# Two helices on a phenylalanine strand: a minibinder for a DUF306 domain

The most distinctive residue of this site is a phenylalanine on a β-strand, the one large aromatic ring that the binder touched in the starting design. Around it lie a small alanine, a glutamine-glycine turn and loops carrying prolines and methionines. The target is a DUF306 domain-containing protein from Flavobacteriales, and the binder is a 67-residue minibinder. Structures and outcomes alike were computed by a prediction model; nothing here was measured at the bench.

Target sequence: MKTKYIILIVLFTGLMLSCGSTKTAINPDDKFLGDWSLIAQSTPQGDVPITMTITKNKVGGFAGSLSSMMGDFAMRNLILKAGVISCDFDVQGAIFEFKGVFSNDEFKGETLGPGQSYITNGKRKVD

Starting binder sequence: SLSGKEIIRLRMEEETKAMIRYAAKRLREAEERAKNGEGGEAVKEEIKMLEEEINALLSFLHYLIKQ

In silico complex, binder last:
Amino acid sequence: MKTKYIILIVLFTGLMLSCGSTKTAINPDDKFLGDWSLIAQSTPQGDVPITMTITKNKVGGFAGSLSSMMGDFAMRNLILKAGVISCDFDVQGAIFEFKGVFSNDEFKGETLGPGQSYITNGKRKVD
Amino acid sequence: SLSGKEIIRLRMEEETKAMIRYAAKRLREAEERAKNGEGGEAVKEEIKMLEEEINALLSFLHYLIKQ
């Protein structure tokens, strides 16, 4: 009888320690939070400057936006993991996709519009 | 106060946005038909033309906003 309670306590303690450790972990992709200055190259509108903003949402996941002269667009279906980002966004009903990779303070990616893709590169915005 | 020229530009911006919304809706519908194996070569041509129309309208909207 006493052995059953010891096993139960050890198991419960182990689970609580695991939960605590998970709660204190820093997400390695948090280093990409902030503002990024990008250019979508050779679009039908020429070279288009884009400000990419990556933030944390209330549940600890990532959120973001892409801002240009054409407007401010929320990133939808955003995935950011291991320095690789992908999302889509809506421009006046036309669906665009966006993806790329971070390397230190540089970004290399692409923006996919209707029927075409555009090289979209840049770097962390300097204040 | 807005000039007559500025009022015309703003109307053209709204009309252009409406045209983009309509073309994008038609594109989504054509893509769904193609995904379902409908329309053959004709639906592929429709998709290409709608994509070109949307790109042209976005370029025109950009021009209007830049003014």

## The site and the starting pose

The phenylalanine is F96 of the target. In the starting pose, two binder helices lay across the site. Helix 1 covered the target's Q92, G93 and A94 through K17, I20 and A24, with R28 hydrogen-bonded to the backbone of G93. Helix 2 placed L58 on F96, E51 and I54 at the P114 loop, and L61, H62, I65 and K66 at the target's M69 and M70. N55 hydrogen-bonded to the backbone of P114, and S59 to Q45.

Each candidate below was built on the current lead, which at the outset was the starting design. A candidate replaced the lead only if it was predicted to be better.

## Helix 2 over the proline and methionine loops

The first candidate carried N55I, in the middle of helix 2. It underperformed the current lead in silico by a wide margin, and the lead stayed as it was. N55 had used its side chain to hydrogen-bond to the backbone of the target's P114. With isoleucine there, the model could not place the binder with confidence, so there are no new contacts to read. A likely reason is that isoleucine's side chain cannot form hydrogen bonds.

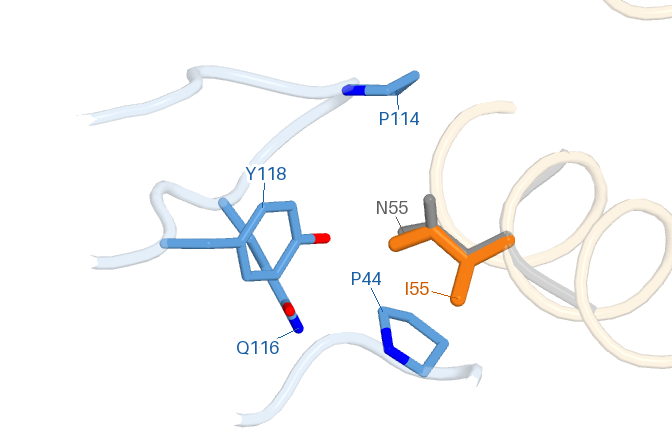
Close-up of N55I laid onto the earlier design's pose, old side chain gray and new one orange, with target residues P44, P114, Q116 and Y118 in blue. Throughout, dashed lines are the polar contacts of just the one model drawn; the text goes by what most predictions agree on, which may be fewer bonds.

The next candidate joined two edits near the end of helix 2, L61R + I65F. Predicted binding was far weaker, and neither edit was kept. L61 had packed on the target's M70, and I65 on both M69 and M70; the variant had no reliable pose. A positive charge beside oily methionines may have been part of the cost, but the pair was not separated, so the share of each edit is unknown.

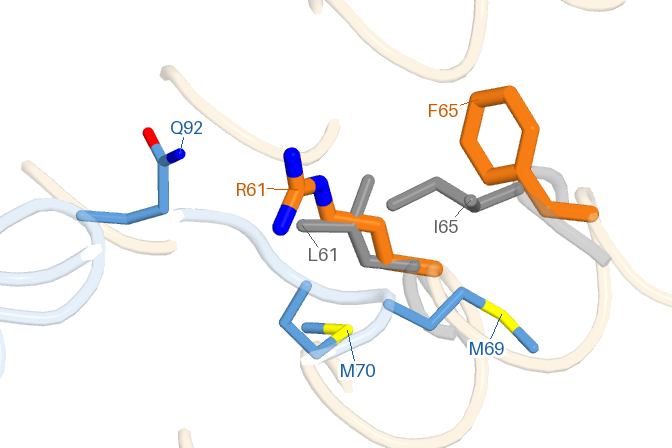
Close-up of L61R and I65F laid onto the earlier design's pose, with target residues M69, M70 and Q92.

E51D followed, at the P114 end of helix 2. This edit was computed to be strongly unfavorable, and the lead was unchanged. E51 had packed against the target's P114 and G115, while the aspartate variant could not be docked with confidence. Both side chains are negatively charged, so the shorter reach of aspartate is the likelier problem.

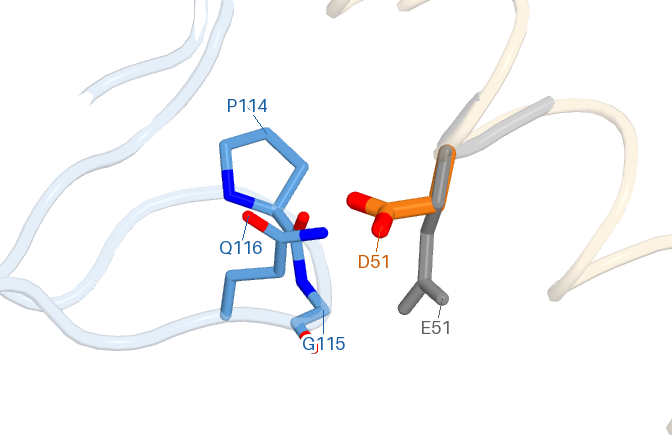
Close-up of E51D laid onto the earlier design's pose, with target residues P114, G115 and Q116.

H62V came next, on the stretch of helix 2 facing the methionines. It outperformed the current lead in silico and became the new lead. V62 touched the same three target residues as H62 had: Q45, M69 and M70. Elsewhere, R21 on helix 1 gained a hydrogen bond to the target's Q92 and packed on it, while L61 lost its contact with M70. Valine, being nonpolar, probably suits the methionine side chains better than histidine.

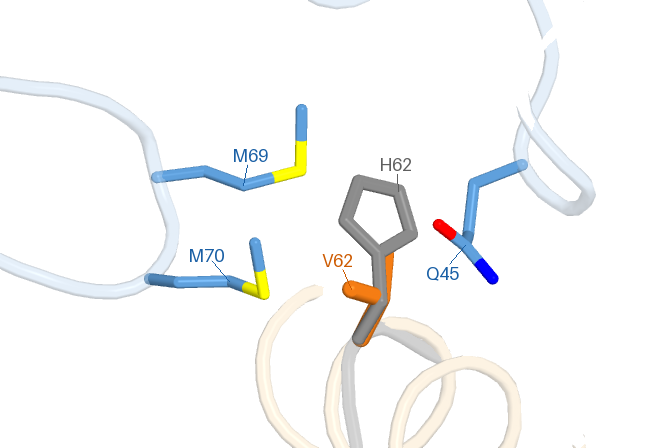
Close-up of H62V, with target residues Q45, M69 and M70.

## Q92 and the strand beneath helix 2

On helix 1, the candidate R21K tested the residue that now met Q92. Its predicted binding was weaker than the lead's, so R21 was retained. Lysine kept the backbone-to-backbone hydrogen bond with the target's Q92 and still packed on it, but the side chain's own hydrogen bond was gone. That missing bond is the one visible difference at this position and plausibly accounts for the drop.

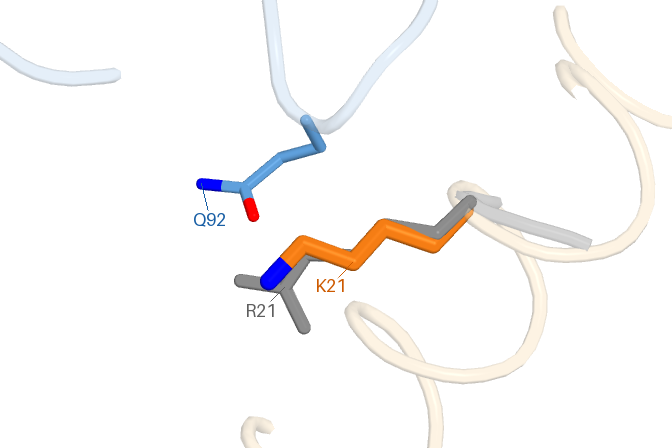
Close-up of R21K, with target residue Q92.

L27R + L61K changed one residue on each helix. The pair was predicted to be far worse than the lead and was dropped. L27 had made only marginal contact with the target's P114, and L61 had no stable contact in this lead. The variant gave no trustworthy pose. Two added positive charges in place of nonpolar side chains may have been poorly tolerated, though the result cannot be assigned to either one.

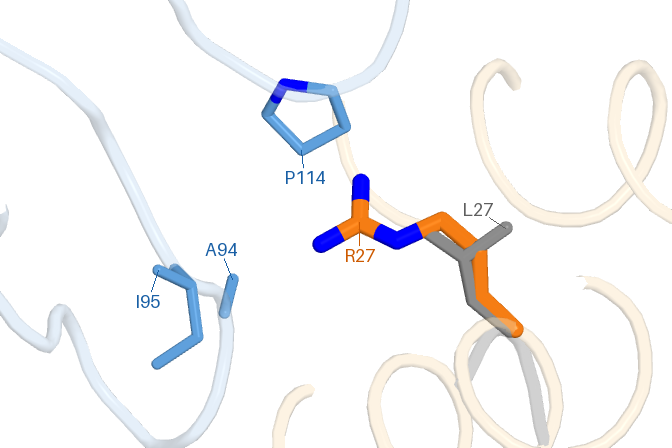
Close-up of L27R laid onto the earlier design's pose, with target residues A94, I95 and P114.

L58R altered the helix 2 residue that lay on F96. The model scored this edit as heavily unfavorable, and the lead carried on without it. L58 had packed on the phenylalanine; with arginine, no dependable pose emerged. The inference is simple: a charged side chain is a poor replacement for a nonpolar one against an aromatic ring with nonpolar neighbors.

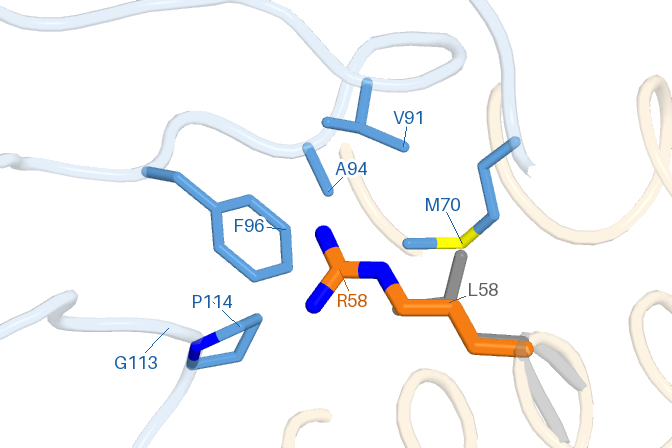
Close-up of L58R laid onto the earlier design's pose, with target residues M70, V91, A94, F96, G113 and P114.

The same position was then edited to methionine, L58M. This was computed to be favorable, and it was carried forward. M58 kept the contact with F96 and added one with the target's V91. There were gains nearby too: N55 packed on Q116, the backbone of S59 hydrogen-bonded to Q45, and I65 packed on M69. Methionine is nonpolar like leucine but longer, which may be how it came to touch both strand residues.

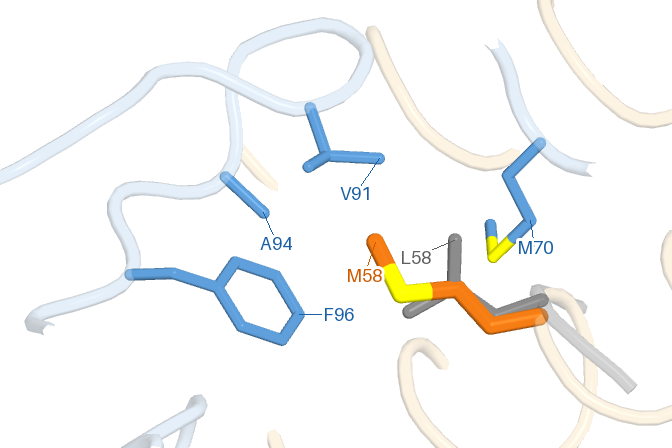
Close-up of L58M, with target residues M70, V91, A94 and F96.

## Where the helices meet A94

I54F + L61Q placed two edits on helix 2. The candidate underperformed in silico by a large margin, and the lead kept I54 and L61. Yet F54 made more contacts than I54, packing on the target's A94, F96 and P114 where isoleucine had only grazed A94 and P114. Q61 gave up M70 and instead packed on and hydrogen-bonded to Q92. Meanwhile R21 lost both its hydrogen bond to Q92 and its packing there, and A24 lost G93. Those losses on helix 1 may have outweighed the gains, but the two edits cannot be told apart.

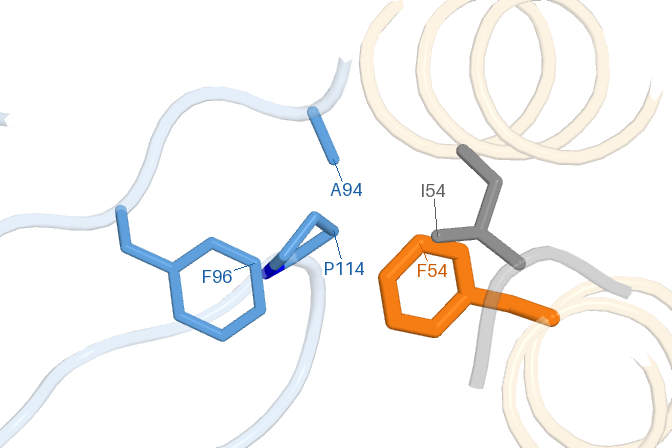
Close-up of I54F, with target residues A94, F96 and P114.

A24L + Y63S came next, one edit on each helix. Predicted binding fell far below the lead's, and both edits were discarded. A24 had packed on the target's G93 and A94, and Y63 had made only slight contact with Q45. The model offered no convincing pose for the variant. Leucine may be too bulky for a spot where alanine sat against glycine and alanine, though Y63S could also have contributed.

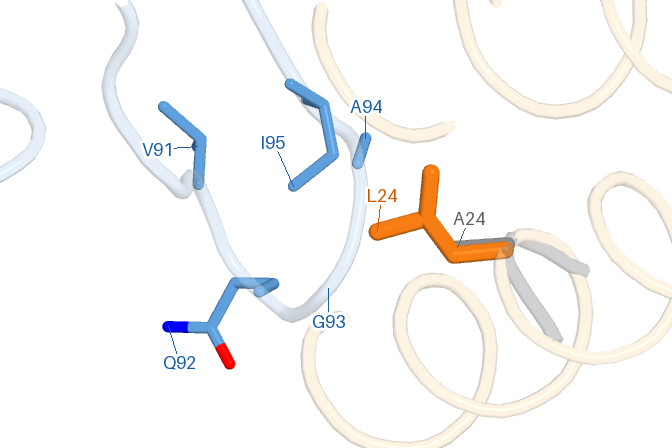
Close-up of A24L laid onto the earlier design's pose, with target residues V91, Q92, G93 and A94, and I95.

A24L appeared again in A24L + L27E, both on helix 1. Once more the candidate was predicted to be much worse, and the lead was untouched. A24 still covered G93 and A94 in the lead, and L27 lay at the margin of P114; the double variant could not be positioned reliably. The crowding suggested for leucine fits here as well, but the new negative charge at position 27 is an equally open explanation.

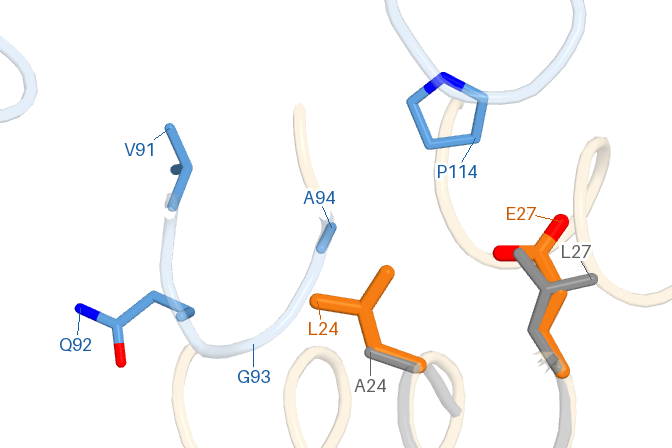
Close-up of A24L and L27E laid onto the earlier design's pose, with target residues V91, Q92, G93, A94 and P114.

## The face of helix 1 on Q92

I20F + R21V changed two adjacent residues that both met Q92. The result was computed to be highly unfavorable, and the lead remained in place. I20 had packed on the target's glutamine, and R21 had both packed on it and hydrogen-bonded to it. No confident placement was found for the variant. Valine's side chain cannot hydrogen-bond, which may explain part of the loss; the effect of I20F alone is unknown.

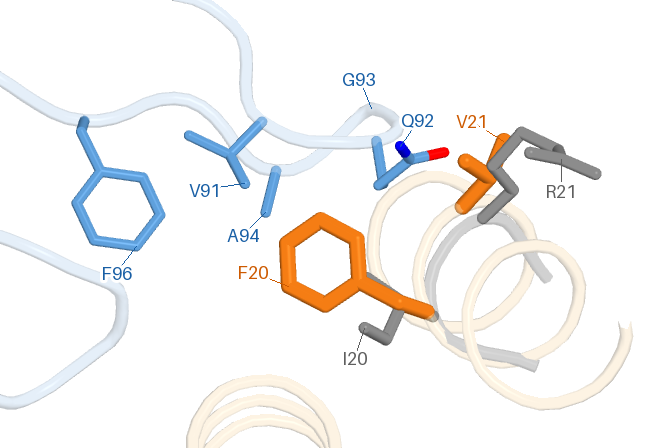
Close-up of I20F and R21V laid onto the earlier design's pose, with target residues V91, Q92, G93, A94 and F96.

R21E was then tried alone. Predicted binding was far weaker than the lead's, and arginine stayed. This time a pose was available: E21 kept only the backbone-to-backbone hydrogen bond with Q92, losing the side chain's hydrogen bond and its packing. Contacts at the P44-Q45 loop also shifted, with some gained by N55 and S59 and others lost, including a hydrogen bond from K66 to the backbone of Q45. The lost side-chain contacts with Q92 are the most direct candidate for the cause.

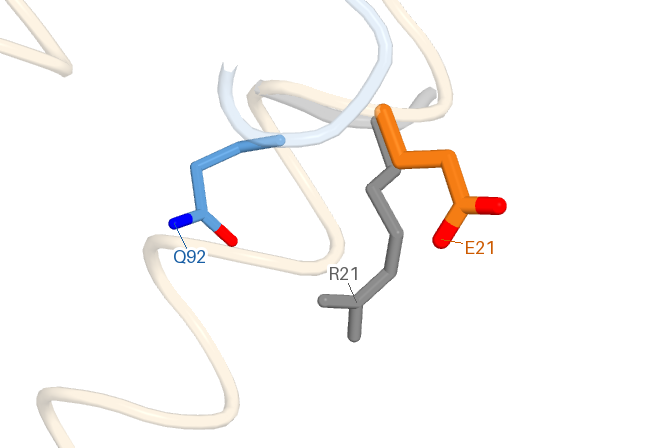
Close-up of R21E, with target residue Q92.

## The P114 loop, M70 and Q92

E13M + E51Q combined an edit on helix 1 with one on helix 2. The candidate outperformed the lead in silico, and both edits were carried forward. Position 13 had no stable target contact before or after. Q51 packed on the target's P114 and G115 just as E51 had. The contacts therefore do not explain the gain, and it cannot be credited to one edit over the other.

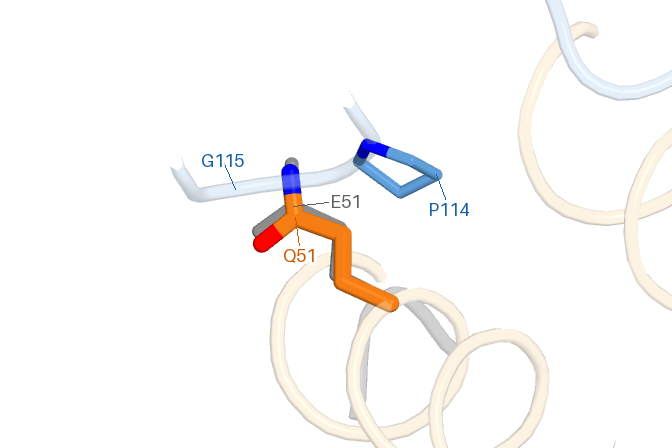
Close-up of E51Q, with target residues P114 and G115.

E52D + L61W, both on helix 2, followed. Predicted binding was stronger, and this pair joined the lead as well. Position 52 made no stable contact with the target in either version. L61 had packed on M70 alone, whereas W61 packed on M70, V91 and Q92. The larger aromatic surface of tryptophan is a reasonable explanation, although E52D was never tested separately.

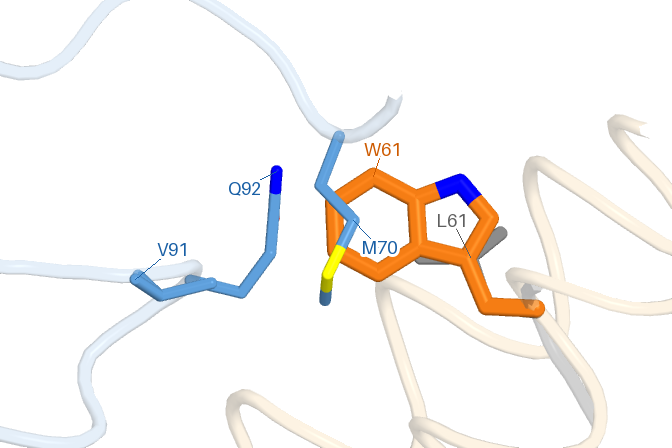
Close-up of L61W, with target residues M70, V91 and Q92.

R21E was then repeated on this updated lead. It was again predicted to be far worse, and R21 was kept. The arginine had been packing on Q92 and hydrogen-bonding to it; with glutamate, the model no longer found a confident pose. The outcome agrees with the earlier test of the same edit, and the loss of arginine's side-chain contacts remains the likeliest reason.

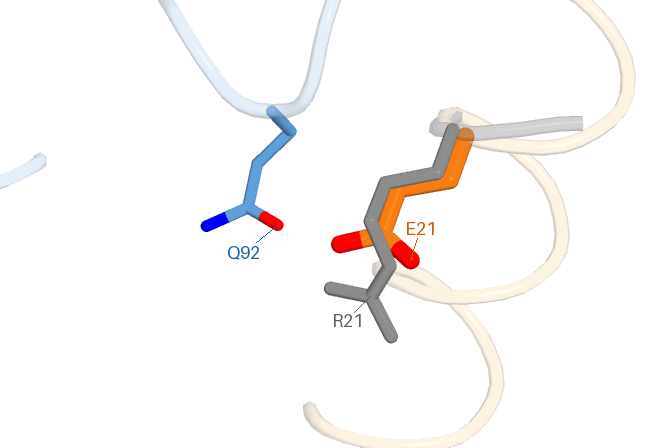
Close-up of R21E laid onto the earlier design's pose, with target residue Q92.

## The finished design

The overall best was therefore the lead containing H62V + L58M + E13M + E51Q + E52D + L61W. It was predicted to be far better than the starting design, with a confidently modelled interface.

Final binder sequence: SLSGKEIIRLRMMEETKAMIRYAAKRLREAEERAKNGEGGEAVKEEIKMLQDEINALMSFWVYLIKQ

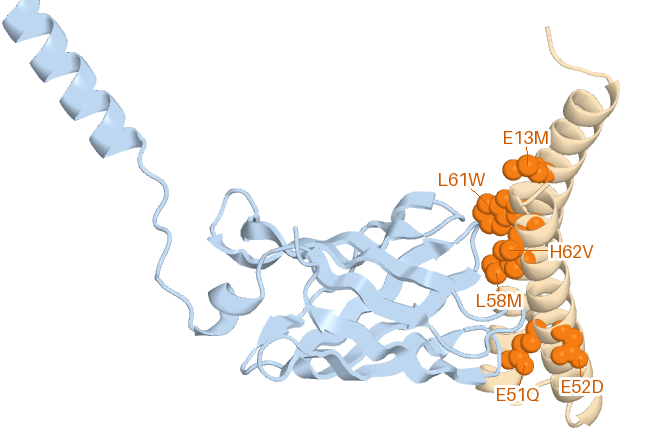
The whole final complex, target in pale blue and binder in pale orange, with the side chains that differ from the start shown as orange spheres.

## What this target wants from a binder

The predictions favor nonpolar side chains on helix 2 against F96, V91 and the methionine loop. At position 58, methionine was preferred to leucine, and arginine was strongly disfavored. At 62, valine was preferred to histidine. At 61, tryptophan appeared in a favorable pair, while arginine, lysine and glutamine appeared only in unfavorable ones, so the lesson there is consistent but not isolated.

At Q92, the predictions favor arginine at position 21, able to pack and hydrogen-bond at once. Lysine was worse and glutamate far worse, and valine also failed in a pair. Beside it, the small A24 suits G93 and A94; leucine fared badly there twice, each time with a partner edit.

At the P114 loop, N55 is best left able to hydrogen-bond to the target's backbone. Position 51 seems to need a side chain longer than aspartate, and glutamine was acceptable there, though its own benefit is unproven. Above all, the predictions advise against placing charge on the nonpolar center of the site, and against giving up the contacts with Q92 to gain others elsewhere.